Biochemist: Which surface of the target does this antibody Fv cover?

Structural biologist: The target is an NHLP leader peptide family natural product from an unclassified Actinomadura. The Fv covers charged helical faces and neighbouring loops rich in hydrophobic residues. Nothing here is measured: all structures and effects on binding are computed.

Biochemist: Here are the sequences, numbered sequentially along each chain.

Target: MPYETEIRDRLIARAMRDHDFRELLLTSAADACQEELGLIPPGCDVRVVADRRDVIHIVVPAQPDGDGP

Starting design: VH: EVQLVESGGGLVQPGGSLKLSCAASGFTISDDWIHWVRQASGKGLEWVGRIKTKRRNYATAYAASMRGRLTISRDDSKNTAFLQMNSLKSDDTAMYYCVIPISGKGPQWGQGTLVTVSS VL: DIVMTQSPLSLSVTPGEPASISCRSSQSLDGDSGLINLEWYLQKPGQSPQPLIYLGKYRFSGVPDRFSGSGSGTDFTLKIIRVEAEDAGTYYCMQNYDTQQTFGQGTRLEIK

Predicted structure:
């Protein structure tokens, strides 16, 4: 998504300085987006997880659309 | 198919009341804030208010121009939002739209319902 | 309330020529990371408003790439690089920075 980084950075920046917003973002991404951005970002699904020392998050990229032999 | 249909508009006397409805179909409104916007004939758009979700305790906000005369509510089980208007004045005559920024699609507008306040 | 002021209030453009519409806010709409709580809408005659731009610069799905939004602080612009007949109508900017959302007064675009 061409604007994914900017939206993510804005939501994270607010969450780092506002504990109540952090809790909202973790419990309802839809409400957090409407609060901070004025809308739910079109064309994407916003998923949020809290990072912790005892958890490794692995994000597997979408596979290319192809028939590679 | 996503659709918003406003209803409940009509002719009313000054000082009267009306309750507008916004019925949604093709999606479930439970995660969406619901806004009302009005437009007097030949004039610009004016935000009227909005209601948040159940998780946000249905918190409302209203335009200062409408202060004390409006109540926005919702019934998520009926997939419907409402705008109760009281103490109507002639300058409340307008087309009233509901606007829902649907997850994944952006703001959807209904066709509007006309409210006419006239003797 | 944040006041949104559009200019010009009306303009007439020959098909294929550019158009530029200004919107100014009474206070900064800047947020973190440079995104702007500003949307642009087009209302064609007899229709409900349709969304064009969100967060100051991103097009909604289905909006032609001849439309672009830019600006920061209090000064924002919607540009159409080559106007087409279907672009006729009234353009509104709207801020959703504040709880009290407000629209500009509108800019009517006529096609010669």
């Amino acid at each position: 998504m061409p604007y994914e980084t900017e939206i993510r950075d804005r939501l994270i920046a607010r969450a780092m300085r506002d504990h109540d917003f952090r809790e909202l973002l973790l419990t309802s991404a839809a409400d957090a987006c409407q609060e901070e951005l004025g809308l739910i970002p079109p064309g994407c699904d916003v998923r949020v997880v809290a990072d912790r020392r005892d958890v490794i998050h692995i994000v597997v990229p979408a596979q290319p659309d192809g028939d590679g032999p | 198919e996503v659709q918003l249909v406003e209803s409940g508009g009509g002719l009313v006397q000054p000082g009267g009341s009306l309750k507008l409805s916004c019925a949604a179909s093709g999606f479930t409104i439970s995660d969406d804030w619901i806004h009302w916007v009005r437009q007097a004939s030949g004039k610009g758009l004016e935000w009227v208010g909005r209601i948040k979700t159940k998780r946000r305790n249905y918190a409302t906000a209203y335009a200062a121009s409408m202060r004390g005369r409006l109540t926005i509510s919702r019934d998520d089980s009926k997939n419907t939002a409402f705008l109760q208007m009281n103490s109507l004045k002639s300058d409340d005559t307008a087309m009233y739209y509901c606007v829902i920024p649907i997850s994944g699609k952006g703001p959807q507008w209904g066709q509007g319902t006309l409210v006419t306040v006239s003797s | 309330d944040i006041v949104m002021t559009q200019s010009p209030l009306s303009l007439s453009v020959t098909p294929g020529e550019p158009a530029s519409i200004s919107c100014r806010s009474s206070q900064s709409l800047d947020g973190d990371s440079g995104l702007i709580n500003l949307e642009w809408y087009l209302q064609k005659p007899g229709q409900s408003p349709q969304p064009l731009i969100y967060l100051g610069k991103y097009r909604f799905s289905g909006v032609p790439d001849r439309f672009s939004g830019s600006g920061s602080g209090t000064d924002f612009t919607l540009k159409i690089i080559r106007v087409e007949a279907e672009d006729a109508g009234t353009y509104y900017c709207m801020q959703n920075y504040d709880t009290q959302q407000t629209f500009g007064q509108g800019t009517r675009l006529e096609i010669k």

Is the heavy-chain R55T, light-chain G31K design worth synthesizing for tighter binding?

Structural biologist: Likely yes: predicted binding improves, so it becomes the running best. In CDR-L1, K31 adds a salt bridge to target E36 and lies against target R10 despite their like charge. In CDR-H2, T55 largely gives up arginine's contact with target S28. The bridge plausibly helps, but the swaps aren't tested separately.

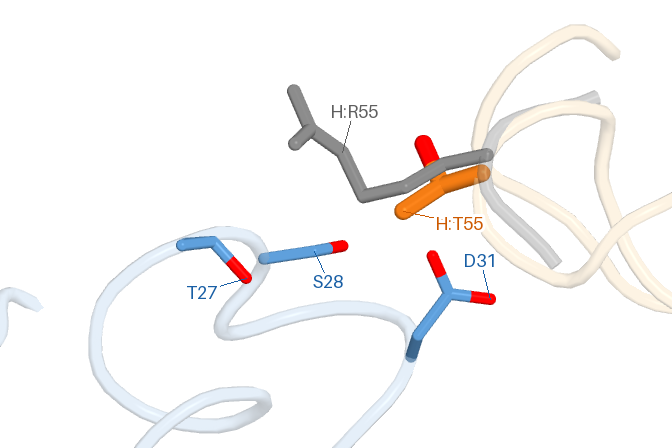
Heavy-chain R55T near target S28 and D31, with the old side chain gray, the new one orange and target residues blue. Here and below, any dashes link polar atoms that lie close in one sampled model; the text goes by what most predictions agree on, which may be fewer bonds.

Biochemist: Can you tell me whether heavy-chain D32N with light-chain Y58G damages the interface?

Structural biologist: No, predicted binding holds, and the running best stays. Position 32 only grazes the target either way. Removing the CDR-L2 tyrosine costs packing on target Y3 and a hydrogen bond to target E6, and light-chain K57 loses its bridge to E6. Light-chain S33 and L35 gain contacts there, perhaps compensating.

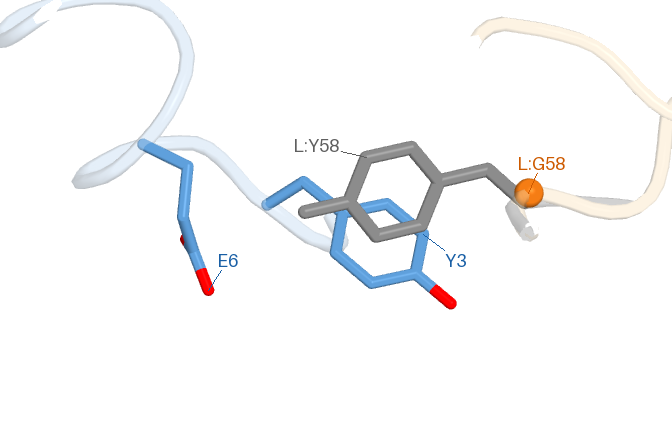
Light-chain Y58G with target Y3 and E6.

Biochemist: Should heavy-chain P101F with light-chain Y54K go into affinity maturation?

Structural biologist: It's optional; modelled binding seems unaffected, so neither is kept. F101 in CDR-H3 rests on target L39, as proline does. The framework lysine keeps tyrosine's contacts with target L39 and P42, presumably through its hydrocarbon stem, and reaches Y3, while light-chain F60 leaves L39.

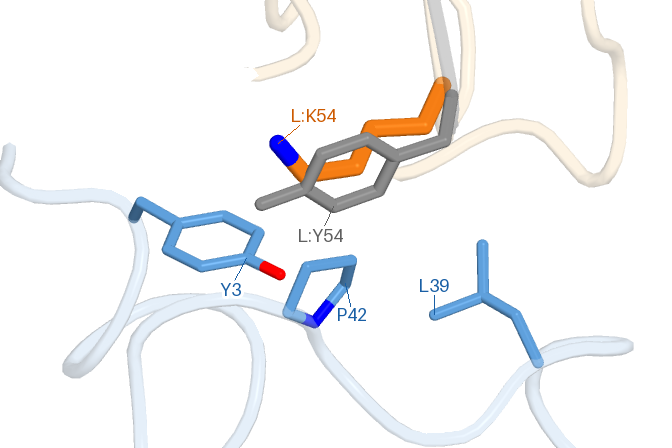
Light-chain Y54K with target Y3, L39 and P42.

Biochemist: Is light-chain L35K/F60L worth making?

Structural biologist: No, it's predicted to bind far worse. L35 lies against target E6 and I7, and its backbone hydrogen-bonds to target R10; lysine keeps only packing against R10. The smaller L60 retains target P42 but loses L39. Both swaps thin the hydrophobic contact, a likely cause.

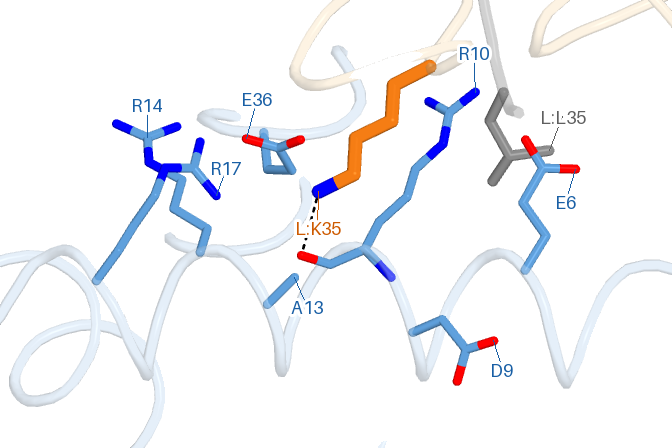
Light-chain L35K with target residues including E6 and R10.

Biochemist: Does heavy-chain T53V with light-chain Y54P harm the interface?

Structural biologist: Yes, predicted binding suffers greatly, and no reliable bound arrangement emerges. I can only infer why: valine lacks the hydroxyl suited to T53's hydrogen bond with target D31, and proline could distort the framework while removing the ring over target L39 and P42.

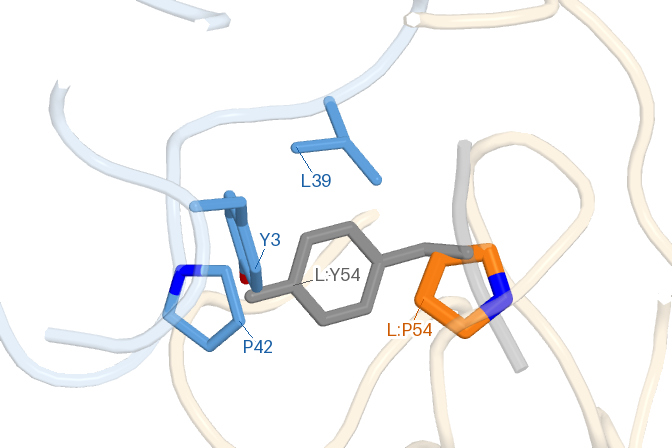
Light-chain Y54P with target Y3, L39 and P42.

Biochemist: Should heavy-chain K105A with light-chain D32Y/Y54W go forward?

Structural biologist: No, it seems to undermine predicted binding. W54 spreads further, adding target Y3, I7 and P41, and alanine removes only a glancing contact with target P42. Y32 touches target A13 but forfeits the salt bridge to R17. That loss may matter; the larger contact area certainly doesn't rescue this combination.

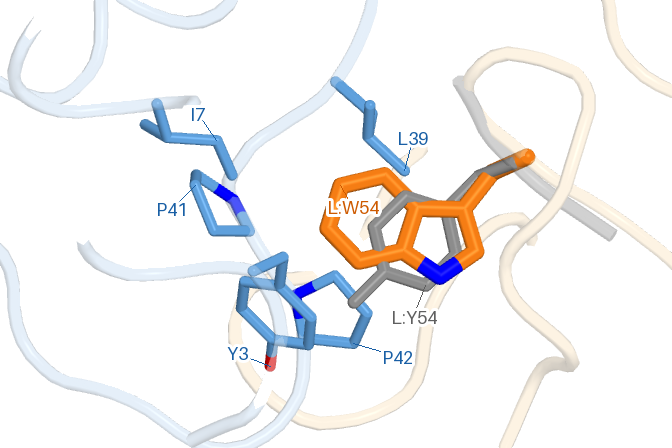
Light-chain Y54W with target Y3, I7, L39, P41 and P42.

Biochemist: Would heavy-chain W33N with light-chain K31D be worth synthesizing?

Structural biologist: No, computed binding is far worse, with no trustworthy placement on the target. W33 in CDR-H1 normally hydrogen-bonds to target D31 and covers Q34 and E35, a span asparagine can hardly match. Aspartate at light-chain 31 would put like charge near target E36. Either could be responsible.

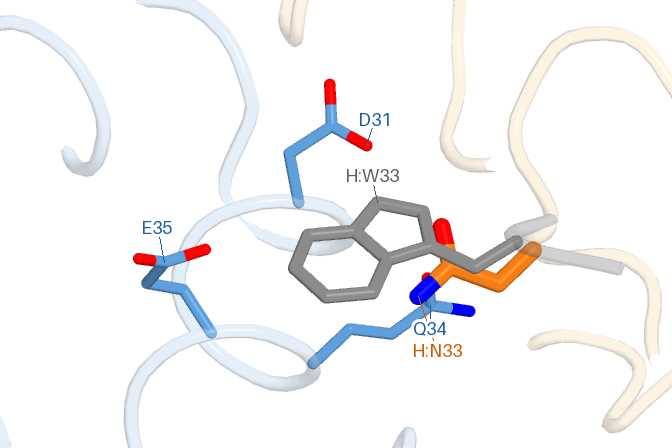
Heavy-chain W33N with target D31, Q34 and E35.

Biochemist: Is heavy-chain P101K with light-chain D32E damaging?

Structural biologist: No, it's expected to benefit binding, and becomes the running best. K101 keeps the contact with target L39 and adds a hydrogen bond to the backbone of target G38. The longer E32 retains the bridge to target R17, touches A13 and bonds to R10 through its own backbone, though it sits near acidic E36. Both add contacts, so I can't divide the credit.

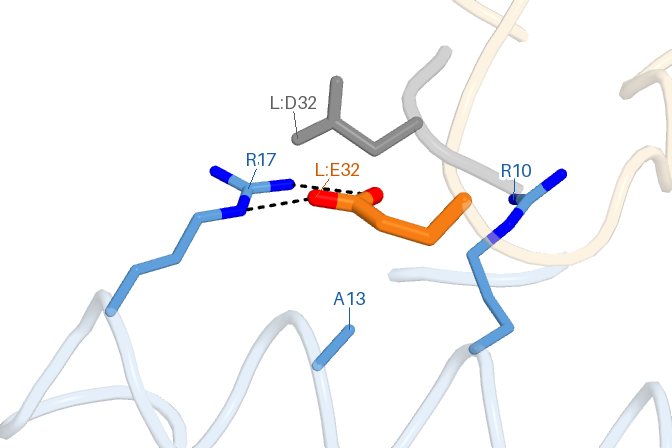
Light-chain D32E with target R10, A13 and R17.

Biochemist: Does heavy-chain S103F with light-chain K31W/S33K belong in the maturation round?

Structural biologist: No, predicted binding falls sharply. F103 extends from target I40 to A30 and V46, but W31 gives up the bridge to target E36 and K33 loses serine's hydrogen bond to the target E6 backbone. Light-chain E32 and L35 also lose their bonds to the target's arginines, suggesting a wider disturbance of CDR-L1.

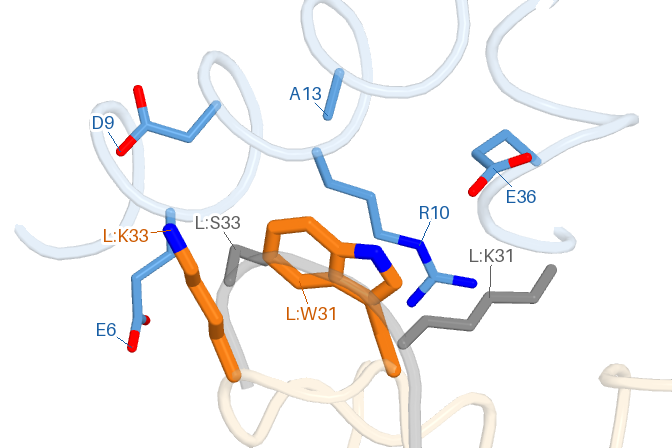
Light-chain K31W/S33K with target E6, R10 and E36.

Biochemist: Is light-chain S33D/D98G worth making for tighter binding?

Structural biologist: Probably not; predicted binding looks unchanged, so the running best stands. D33 trades the bond to target E6 for a salt bridge with target R10, while light-chain E32 loses target A13 and R17. These changes may cancel. Position 98 has no lasting target contact with either residue.

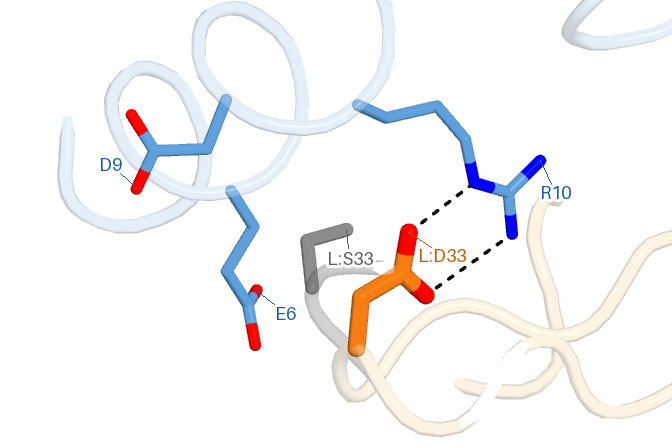
Light-chain S33D with target E6, D9 and R10.

Biochemist: Does heavy-chain K101N with light-chain E32Q/N37I hurt the interface?

Structural biologist: Yes, modelled binding suffers badly. N101 loses the bond to target G38, and neutral Q32 disengages from the target. N37 hydrogen-bonds to both target R10 and the E36 backbone; isoleucine merely rests against target R10 and L37. Losing so many polar links probably explains the drop.

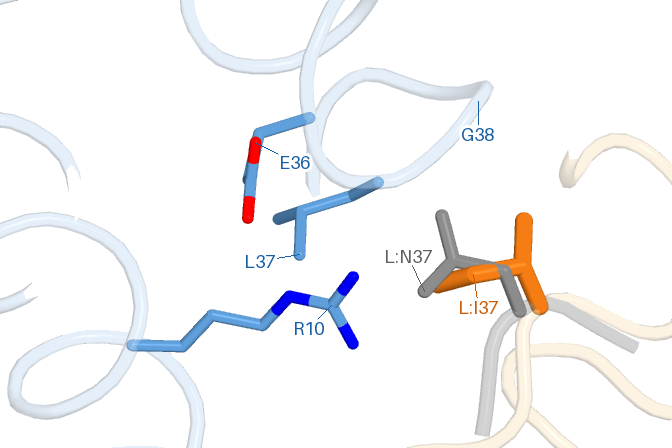
Light-chain N37I with target R10, E36, L37 and G38.

Biochemist: Should light-chain E32Q/I36E enter affinity maturation?

Structural biologist: No, it's predicted to weaken binding. Q32 again loses glutamate's contacts, including the bridge to target R17. Position 36 only brushes target R10 before and after, but light-chain K31 loses its bridge to target E36. Perhaps the new acid competes for that lysine.

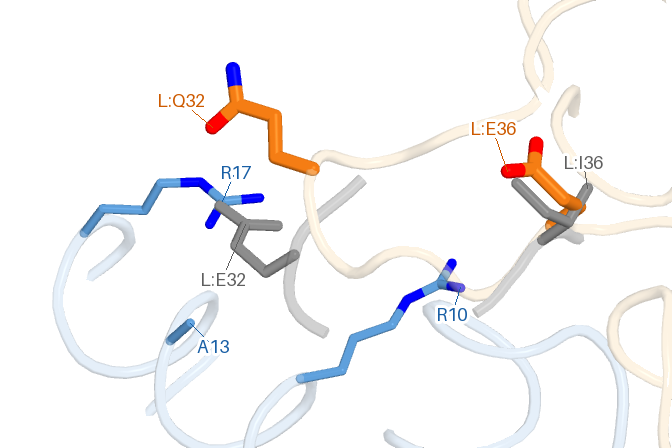
Light-chain E32Q/I36E with target R10, A13 and R17.

Biochemist: Is heavy-chain D31W with light-chain K57H worth synthesizing?

Structural biologist: No, predicted binding is worse. Heavy-chain 31 bonds to target Q34 through its backbone, so tryptophan preserves that and adds nothing. H57 loses the salt bridge to target E6. Yet that bridge also disappears in the D32N and Y58G design without a net cost, so the contacts don't fully explain this.

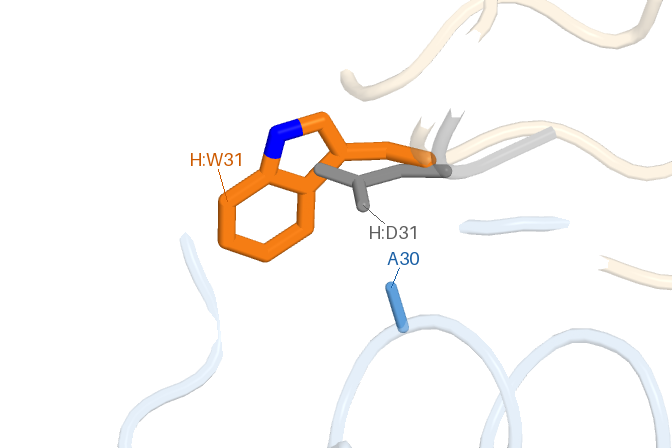
Heavy-chain D31W with target A30.

Biochemist: Would heavy-chain K101E with light-chain K31W damage the interface?

Structural biologist: Yes, computed binding suffers heavily. E101 touches target L39 and I40 but loses the bond to G38, whose backbone carbonyl would suit a donor better than an acid. W31 stays against target R10 without bridging to E36. Every design replacing K31 so far fares far worse, though always alongside other swaps.

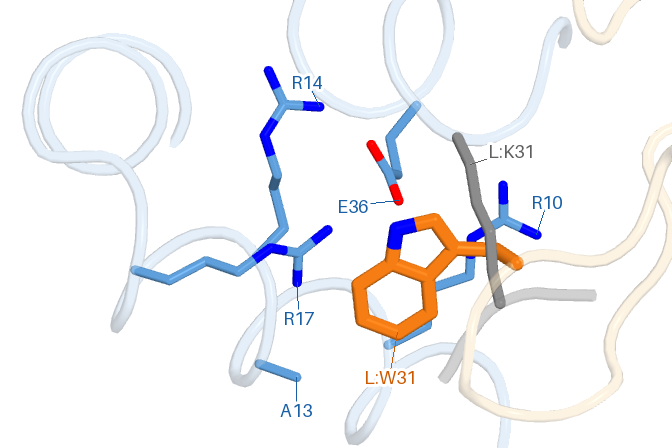
Light-chain K31W with target residues including R10 and E36.

Biochemist: Should light-chain L35E/I36D go forward?

Structural biologist: No, it seems to undermine predicted binding severely. E35 keeps the backbone bond to target R10 but loses target I7 and puts negative charge beside target E6. D36 makes no stable contact, and light-chain K31 loses its bridge. With either charge at 35, the I7 contact vanishes, suggesting that this spot wants a hydrophobic residue.

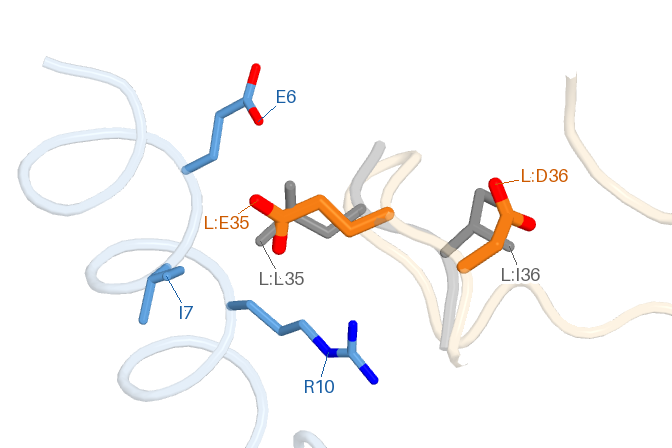
Light-chain L35E/I36D with target E6, I7 and R10.

Biochemist: Is heavy-chain D32F/I102G with light-chain Y58I worth making?

Structural biologist: Likely yes: predicted binding improves, making it the running best. F32 settles against target I40, which aspartate only grazes, and G102, now just brushing the target, may make room. I58 keeps the contact with target Y3 but drops the bond to E6. Heavy-chain G104 gains a backbone bond to target G43, while heavy-chain K101 loses its bond to G38 and S103 leaves I40. No swap is isolated, though covering I40 with a ring plausibly helps.

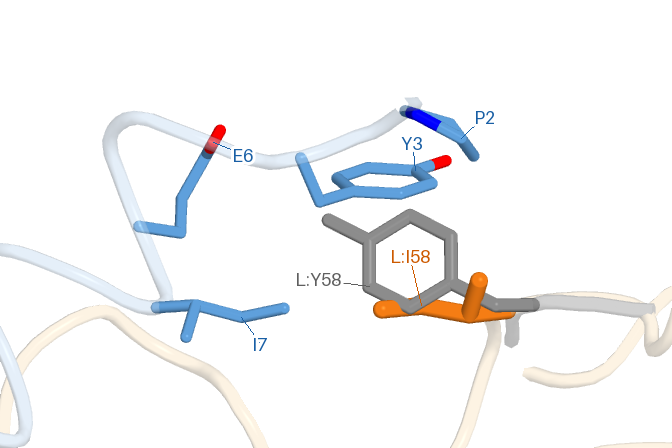
Light-chain Y58I with target Y3, E6 and I7.

Biochemist: Which design is best overall?

Structural biologist: That one, carrying heavy-chain D32F/R55T/P101K/I102G and light-chain G31K/D32E/Y58I. It's predicted to bind far better than the start, with a confidently modelled interface.

Final design: VH: EVQLVESGGGLVQPGGSLKLSCAASGFTISDFWIHWVRQASGKGLEWVGRIKTKTRNYATAYAASMRGRLTISRDDSKNTAFLQMNSLKSDDTAMYYCVIKGSGKGPQWGQGTLVTVSS VL: DIVMTQSPLSLSVTPGEPASISCRSSQSLDKESGLINLEWYLQKPGQSPQPLIYLGKIRFSGVPDRFSGSGSGTDFTLKIIRVEAEDAGTYYCMQNYDTQQTFGQGTRLEIK

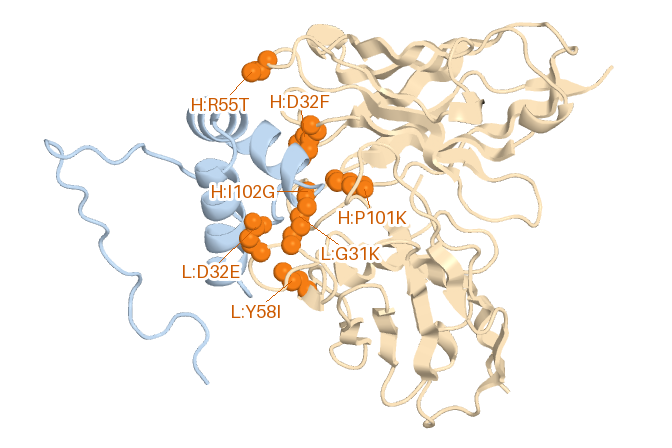
The whole final complex, target pale blue and binder pale orange, with side chains that differ from the start as orange spheres.

Biochemist: So what does this target want from a binder?

Structural biologist: The predictions favor a CDR-L1 matched to the target's mixed charges: lysine at light-chain 31 for target E36, glutamate at 32 for target R17, and asparagine at 37 for target R10 and the E36 backbone. Light-chain L35 supplies hydrophobic contact with target I7.

They also favor keeping heavy-chain W33, T53 and K52 against target D31, Q34 and E35. The target's hydrophobic loop suits nonpolar cover: heavy-chain F32 on I40, the stem of heavy-chain K101 on L39, and light-chain Y54 and F60 on L39 and P42. Light-chain 58 appears tolerant.

Designs fare worse in the predictions when they carry charge at light-chain 35, acids at 36, proline at 54, or bulky rings in place of the CDR-L1 salt bridges. Since the swaps always come in groups, each preference remains an inference.